Redesigning a minibinder against Immunity protein 10

A phenylalanine on one strand of Immunity protein 10, from Gammaproteobacteria, is the landmark of the site studied here. The site combines a sheet bearing several nonpolar side chains with loops and a helical stretch rich in aspartate and glutamate.

The target sequence is: MGTFAFEAKSVAIEQPVGEFHLVGFADSEFNTNIYLMLQRALEFDDQDVELGMDTYHVEWCGQESSGYGGISQFVLKTNCAEITFSPNTAETLDGLVRLFISFQLSPSEHLALRAALTSIFEGSGCLVVAGA

The starting design, a 75-residue minibinder with four helices, is: RRRRIEELRERLFEALDRRVEPWAASMSSPFRAFAMRAVFPLLARAVKDFFRDEGLELTLEEIRDLVDAYRAARR

Predicted complex (target, then binder):
């Protein structure tokens, strides 16, 4: 409870149907048991705002552990990410407060990840890109 | 209102089918199975838009319930 760490052997950076930014971190490409999925629509209408759907969506290992928003800090480093969830979101995520994800990406893949996360977290102020 | 949502359910599910197919096809091959686990934001927006066109403004809870029902029906 509280803190979890895994190695993402699969990192997805996609724009499905040209309508979403999508970043996924998964422990395995084919037999996925552990994953974090982040998505944000490219555009929002007034109803999205009224419903609280005018931000990114987070899913942690199943739809039952998901919601809109709820990351208080996302620290992107060269070979890992350190994620802190708000207290309300941690309750939705089965008590997950801190998540550490390790990965190995080429420089070009890391730039793509950084750009996608910048778009996903636009306006949220939670993304921190660390030099280490 | 609940009755109206149930009357529209079959048409909703057909509309959702038309959204899921191109979404899944647009994902790269290594991530296609992974992507189907994370289809909720697509379906939630589709449900929202469908009922708005029918003159109904659903709550997020109602939207989530319909997405759950759709996924159960398409297992």
């Amino acid at each position: 409870m509280g803190t979890f760490a895994f190695e993402a052997k699969s990192v997805a950076i996609e724009q499905p149907v040209g309508e979403f930014h999508l970043v996924g971190f998964a422990d395995s490409e084919f037999n996925t048991n552990i994953y974090l999925m982040l998505q944000r629509a490219l555009e929002f209408d007034d109803q999205d705002v009224e419903l609280g759907m005018d931000t990114y969506h987070v899913e942690w290992c199943g739809q039952e552990s998901s919601g809109y928003g709820g990351i208080s800090q996302f620290v992107l480093k060269t070979n890992c990410a350190e994620i802190t969830f708000s207290p309300n979101t941690a309750e939705t995520l089965d008590g997950l407060v801190r998540l550490f994800i390790s990965f190995q990406l080429s420089p070009s893949e890391h730039l793509a990840l950084r750009a996608a996360l910048t778009s996903i977290f636009e306006g949220s102020g939670c993304l921190v890109v660390a030099g280490a | 209102r609940r009755r109206r949502i149930e009357e529209l359910r079959e048409r909703l599910f057909e509309a959702l089918d038309r959204r899921v197919e191109p979404w899944a096809a647009s994902m790269s091959s290594p991530f296609r199975a992974f992507a189907m686990r994370a289809v909720f934001p697509l379906l939630a927006r589709a449900v929202k838009d469908f009922f708005r066109d029918e003159g109904l403004e659903l709550t997020l809870e109602e939207i989530r319930d319909l997405v759950d029902a759709y996924r159960a029906a398409r297992r």

All structures are computed, and every judgment of binding comes from a prediction about the interface, not a measurement. Each trial alters the baseline, the best design so far, and edits always refer to binder residues.

The first trial is Leu42Asp. Versus the baseline, it is predicted to bind far worse. In helix 3, the binder's Leu42 rests on the target's landmark, Phe20. Aspartate still reaches the ring, but brings a negative charge close to target Glu19. Repulsion and the cost of holding a carboxylate against a nonpolar surface probably both contribute.

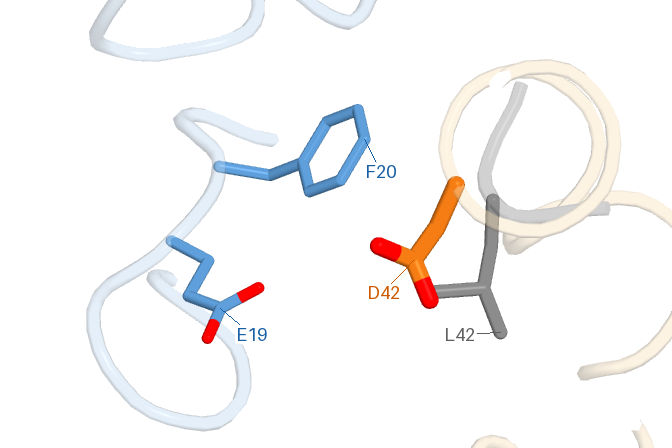
Leu42Asp, with the old side chain in gray, the new one in orange, and target Glu19 and Phe20 in blue. Throughout, dashed lines are the polar contacts of just the one model drawn; the text goes by what most predictions agree on, which may be fewer bonds.

The Phe34Lys variant's computed affinity, compared with that of the baseline, is lower. This helix 2 phenylalanine covers Gly24, Ala26 and Met37 on the target's sheet. Lysine leaves that patch for target Thr32, and the binder's Arg37 and Ala38 lose hydrogen bonds to the target. The patch seems to need a nonpolar cover.

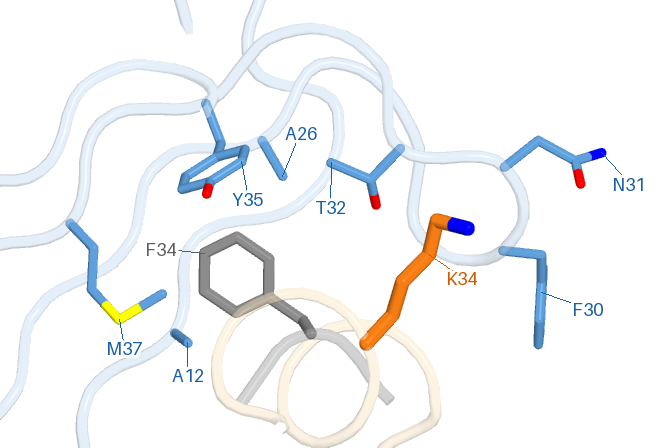
Phe34Lys beside target Ala26, Thr32, Tyr35 and Met37.

Next comes Phe34Trp, and the predicted verdict is roughly neutral. Tryptophan keeps target Met37 and trades Gly24 and Ala26 for Tyr35. The binder shifts, gaining a hydrogen bond from its Ser29 to target Glu29 and losing one from its Arg37 to target Thr32. These changes may cancel, and phenylalanine stays.

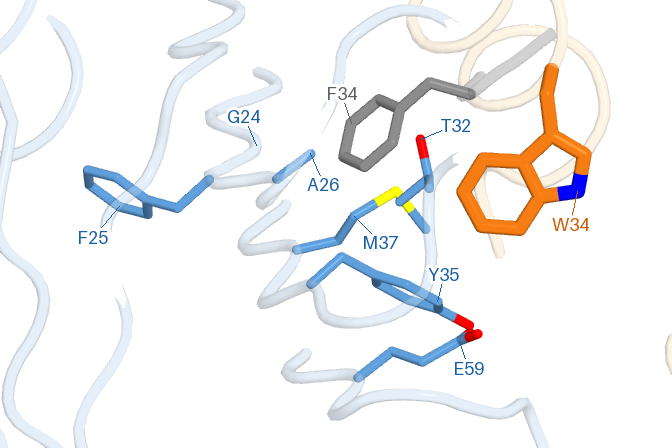
Phe34Trp with target Gly24, Ala26, Tyr35 and Met37.

What is modeled in the fourth trial is Phe31His, and it appears to enhance binding. The original ring, also in helix 2, lies against target Val11 and Ala12. Histidine keeps Ala12, and both touches and hydrogen bonds to target Glu14. A ring that can donate a hydrogen bond plausibly suits this acidic neighbor better. The edit is carried into the baseline.

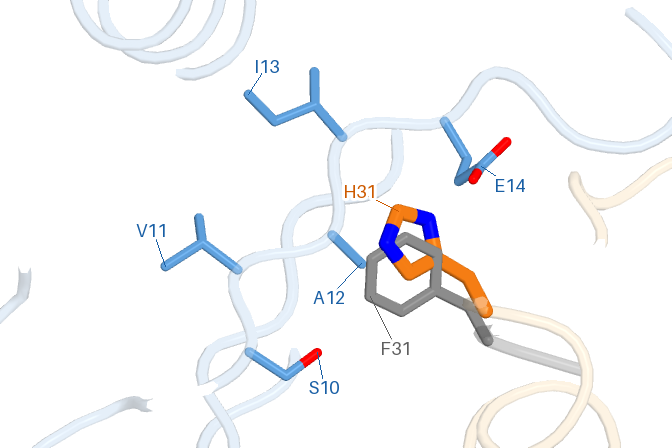
Phe31His along the target strand from Ser10 to Glu14.

Versus this new baseline, Arg19Glu + Glu21Pro + Met27Ala + Leu60Lys is predicted to bind far worse. Helix 1 loses its salt bridge to target Glu19 and receives a proline, which touches target Val17 but may distort the helix. The binder's Ser26 lets go of target Pro16 and Val17, and its shortened loop residue 27 no longer reaches target Glu14. In helix 4, the new lysine meets target Tyr68 in place of Met53. No single edit can be blamed.

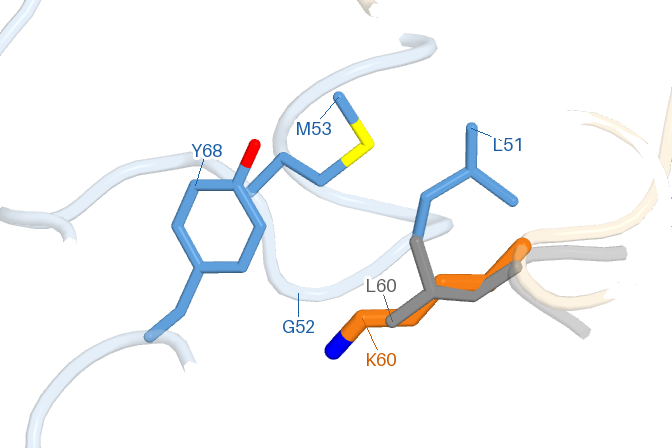
Leu60Lys near target Leu51, Met53 and Tyr68.

The Phe40Tyr variant's expected affinity is about the same as the baseline's. Either ring at this helix 3 position leans on target His57, with tyrosine exchanging target Tyr68 for Gln63. The added hydroxyl seems tolerated without offering an advantage, and the edit is set aside.

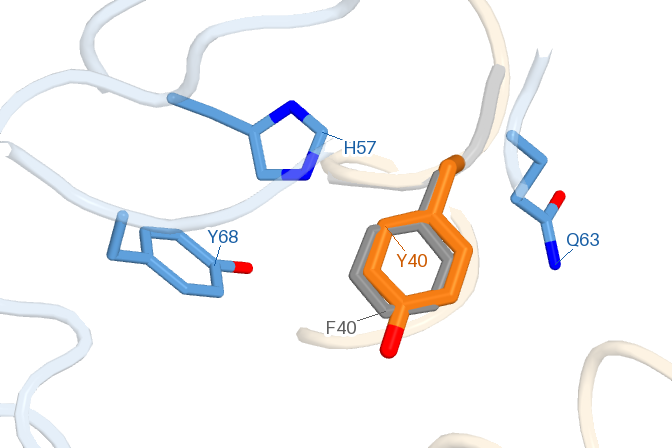
Phe40Tyr among target His57, Gln63 and Tyr68.

For Pro41His, the computed verdict is a large loss. The proline, near the start of helix 3, sits against target Phe20, Gln39 and His57. Histidine retains these partners and adds a hydrogen bond to target Tyr68, so the contacts do not explain the result. Proline's constraint on the backbone may be what matters.

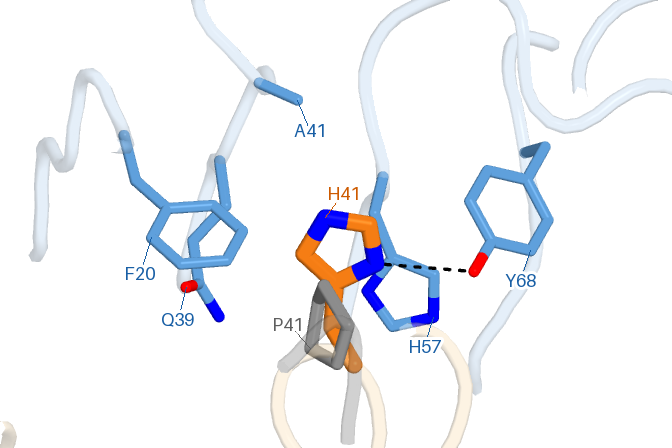
Pro41His with target Phe20, Gln39, His57 and Tyr68.

The edit modeled next is Glu57Arg, and it appears to leave binding essentially unaffected. The binder's loop glutamate lies near the like charge of target Glu50, whereas arginine forms a salt bridge with it and touches target Gln47. Water may screen these charges enough to make the exchange unimportant. The baseline is unchanged.

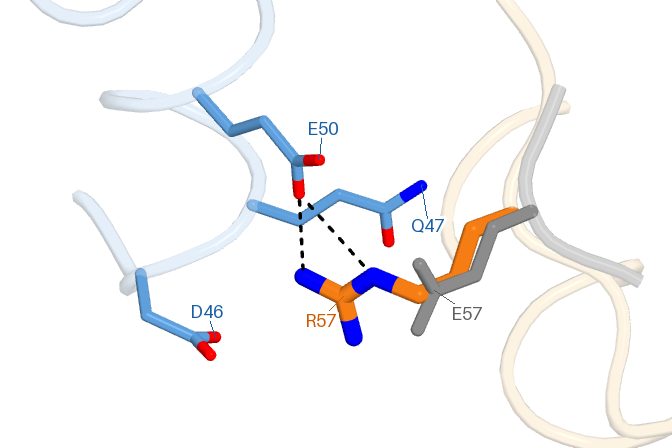
Glu57Arg near target Asp46, Gln47 and Glu50.

Versus the baseline, Arg19Glu + Ser28Ala + Arg37Lys + Phe40Tyr is predicted to bind about equally well. Binder position 19 loses its salt bridge to target Glu19, but the binder's Arg45 takes over that partner, leaving target Ala41, Glu43 and Asp48. The loop alanine preserves a backbone hydrogen bond to target Glu14, though serine's side-chain bond is gone. In helix 2, lysine still lies along target Thr32 and Tyr35 without arginine's hydrogen bond, and the tyrosine keeps phenylalanine's partners. The surviving contacts may cushion the losses. None of these edits is adopted here.

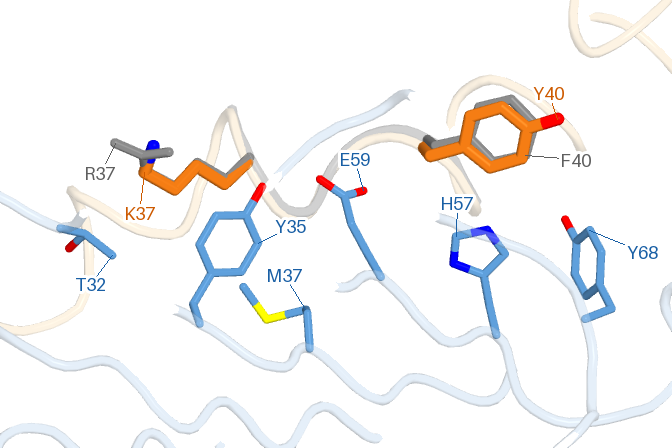
Arg37Lys and Phe40Tyr with target Thr32, Tyr35, His57 and Tyr68.

For Arg19Met + Leu42Val + Arg45Gly + Leu60Phe, modeled affinity is far lower than the baseline's. Glycine removes the helix 3 arginine that lies across target Phe20 and Ala41, hydrogen bonds to the Glu43 backbone and pairs with Asp48. The salt bridge to target Glu19 also goes, as does the hold of binder Ser26. Methionine and valine both reach target Val17, and phenylalanine adds target Tyr68, but this packing apparently cannot compensate. Losing Arg45 is a plausible cause, though the trial does not isolate it.

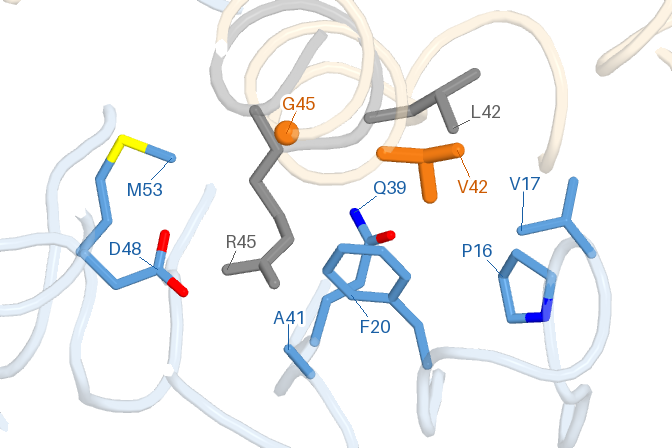
Arg45Gly and Leu42Val with target Val17, Phe20, Ala41 and Asp48.

The next trial combines Pro41Ile + Ala44Leu + Lys48Leu + Glu57Asp, and the predicted verdict is a heavy loss. Isoleucine keeps proline's partners, while binder Leu44 and Asp57 only graze the target. At position 48 in helix 3, leucine preserves packing against target Gln47, Leu51 and Met53 but cannot replace lysine's salt bridges to Asp45 and Asp48. The missing charge, the missing proline or both could be responsible.

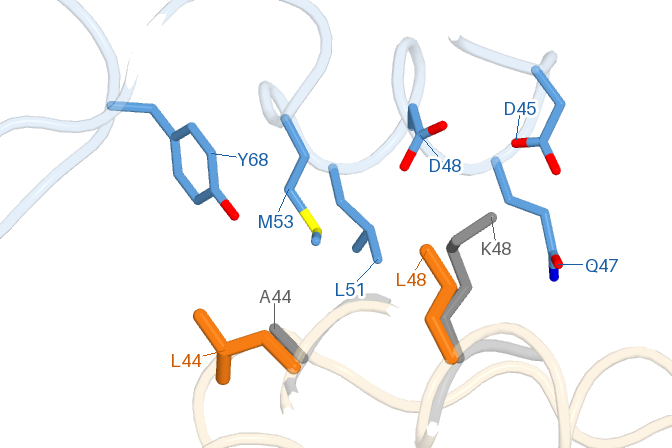
Lys48Leu and Ala44Leu facing target Asp45, Asp48, Leu51, Met53 and Tyr68.

When Ala44Ile is modeled alone, it appears to leave binding much as it was. This helix 3 alanine just brushes target Met53 and Tyr68, and isoleucine settles against Met53. There seems to be room here but little reward for filling it, so alanine remains.

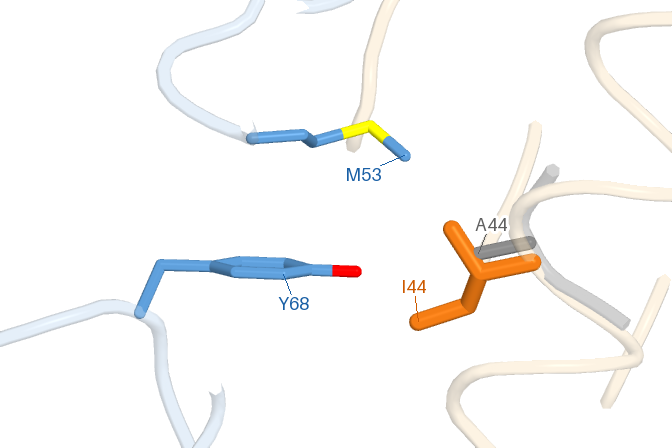
Ala44Ile beside target Met53 and Tyr68.

Versus the baseline, Pro41Tyr is expected to bind worse. Tyrosine keeps proline's contacts, extends to target Arg40, Ala41 and Tyr68, and hydrogen bonds to the target backbone at Ala41. Elsewhere, binder Trp23 and His31 lose some packing. Tyrosine is larger than histidine yet does less predicted harm, so bulk alone is a poor explanation. The loss of proline's backbone geometry would fit every replacement tried.

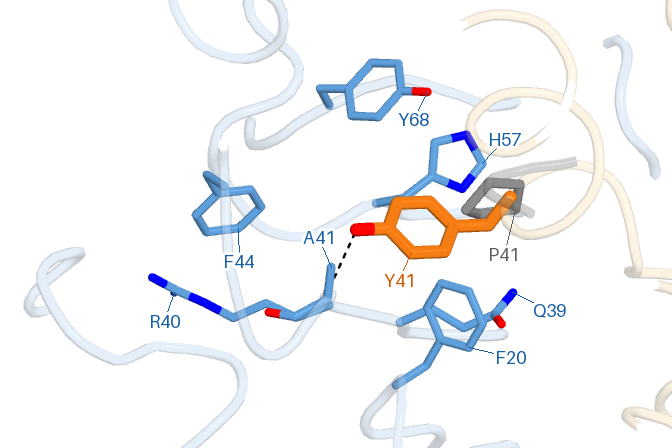
Pro41Tyr among target Phe20, Gln39, Arg40, Ala41, His57 and Tyr68.

The Pro22Ser + Met27Arg + Arg45Lys + Lys48Gly variant's computed affinity is far below the baseline's. In helix 3, the new lysine retains only arginine's salt bridge to target Asp48, and glycine gives up the bridges to target Asp45 and Asp48 along with nearly all the neighboring packing. The loop arginine pairs with target Glu14, but helix 1 loses a faint touch from position 22 and the contacts of Ser26. A weaker grip on the target's aspartates is a likely contributor, inseparable here from the other changes.

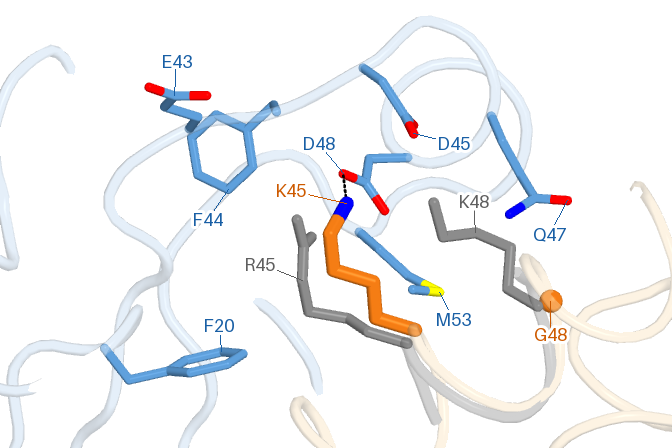
Arg45Lys and Lys48Gly with target Phe20, Glu43, Asp45, Gln47 and Asp48.

For Ala33Gly, the predicted verdict is about neutral. The helix 2 alanine scarcely reaches target Glu29, and glycine makes no lasting contact, so there is probably little to lose. The edit is not kept.

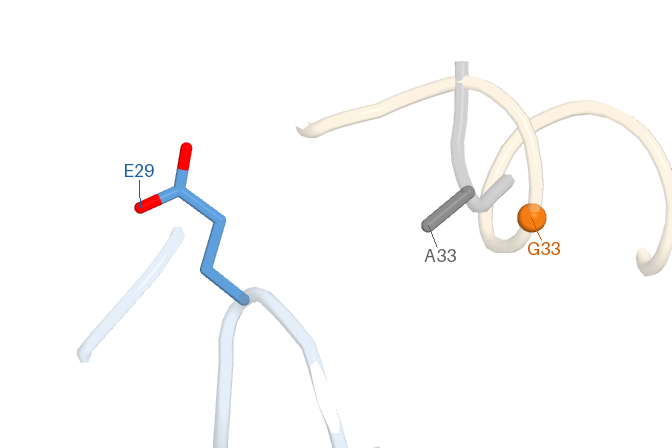
Ala33Gly near target Glu29.

What is modeled now is Ser28Ala + Phe34Leu + Glu57Arg + Asp68Arg, and it appears to enhance binding. Alanine again keeps only the backbone hydrogen bond to target Glu14. In this baseline the binder's Phe34 covers target Ala12, Ala26 and Met37, while leucine covers Gly24, Ala26, Tyr35 and Met37. The binder's Arg57 bridges to target Asp46 and Glu50. In helix 4, an aspartate that hardly meets target Gln63 becomes an arginine paired with target Glu64. Better nonpolar fit and charge matching may both help, but no edit can take the credit, and Glu57Arg alone is predicted to be neutral. All four are carried forward.

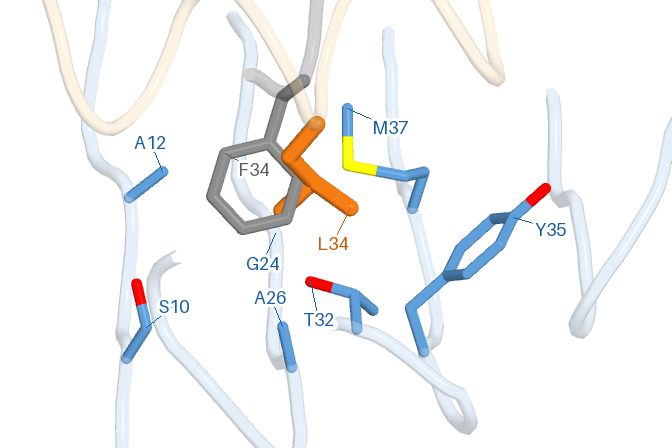
Phe34Leu with target Ala12, Gly24, Ala26, Tyr35 and Met37.

The best design overall is therefore Ser28Ala + Phe31His + Phe34Leu + Glu57Arg + Asp68Arg. It is predicted to bind far better than the start, and its interface is modeled with confidence.

Its sequence is: RRRRIEELRERLFEALDRRVEPWAASMASPHRALAMRAVFPLLARAVKDFFRDEGLRLTLEEIRDLVRAYRAARR

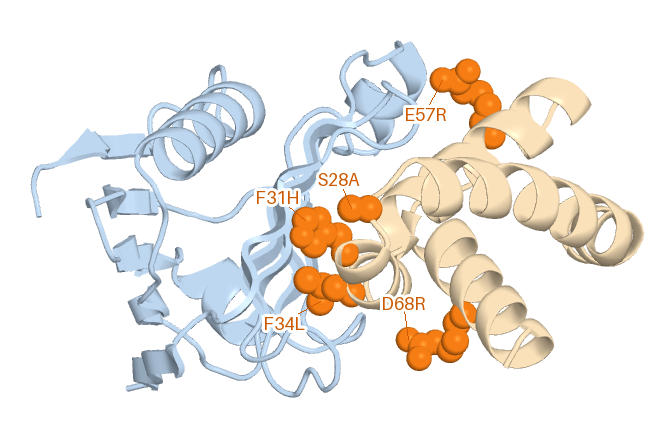
The final complex, with the target in pale blue, the binder in pale orange, and side chains that differ from the start as orange spheres.

The predictions favor a binder whose helix 3 keeps an aromatic ring at 40, proline at 41 and a nonpolar residue at 42 against target Phe20. They also favor keeping Arg45 and Lys48 opposite the target's aspartates, although that evidence comes from combined edits. In helix 2, they favor histidine at 31 to hydrogen bond with target Glu14, and a hydrophobic side chain at 34 to cover the sheet around target Met37. Arginines at binder positions 57 and 68 suit the acidic surroundings, with a predicted benefit seen only in combination, and positions 33 and 44 tolerate the single edits tried. The changes to avoid in the binder are an acid at 42, lysine at 34, replacement of Pro41 even when it adds contacts, and combinations that strip positive charge from 45 or 48 or pull Ser26 away from target Pro16 and Val17.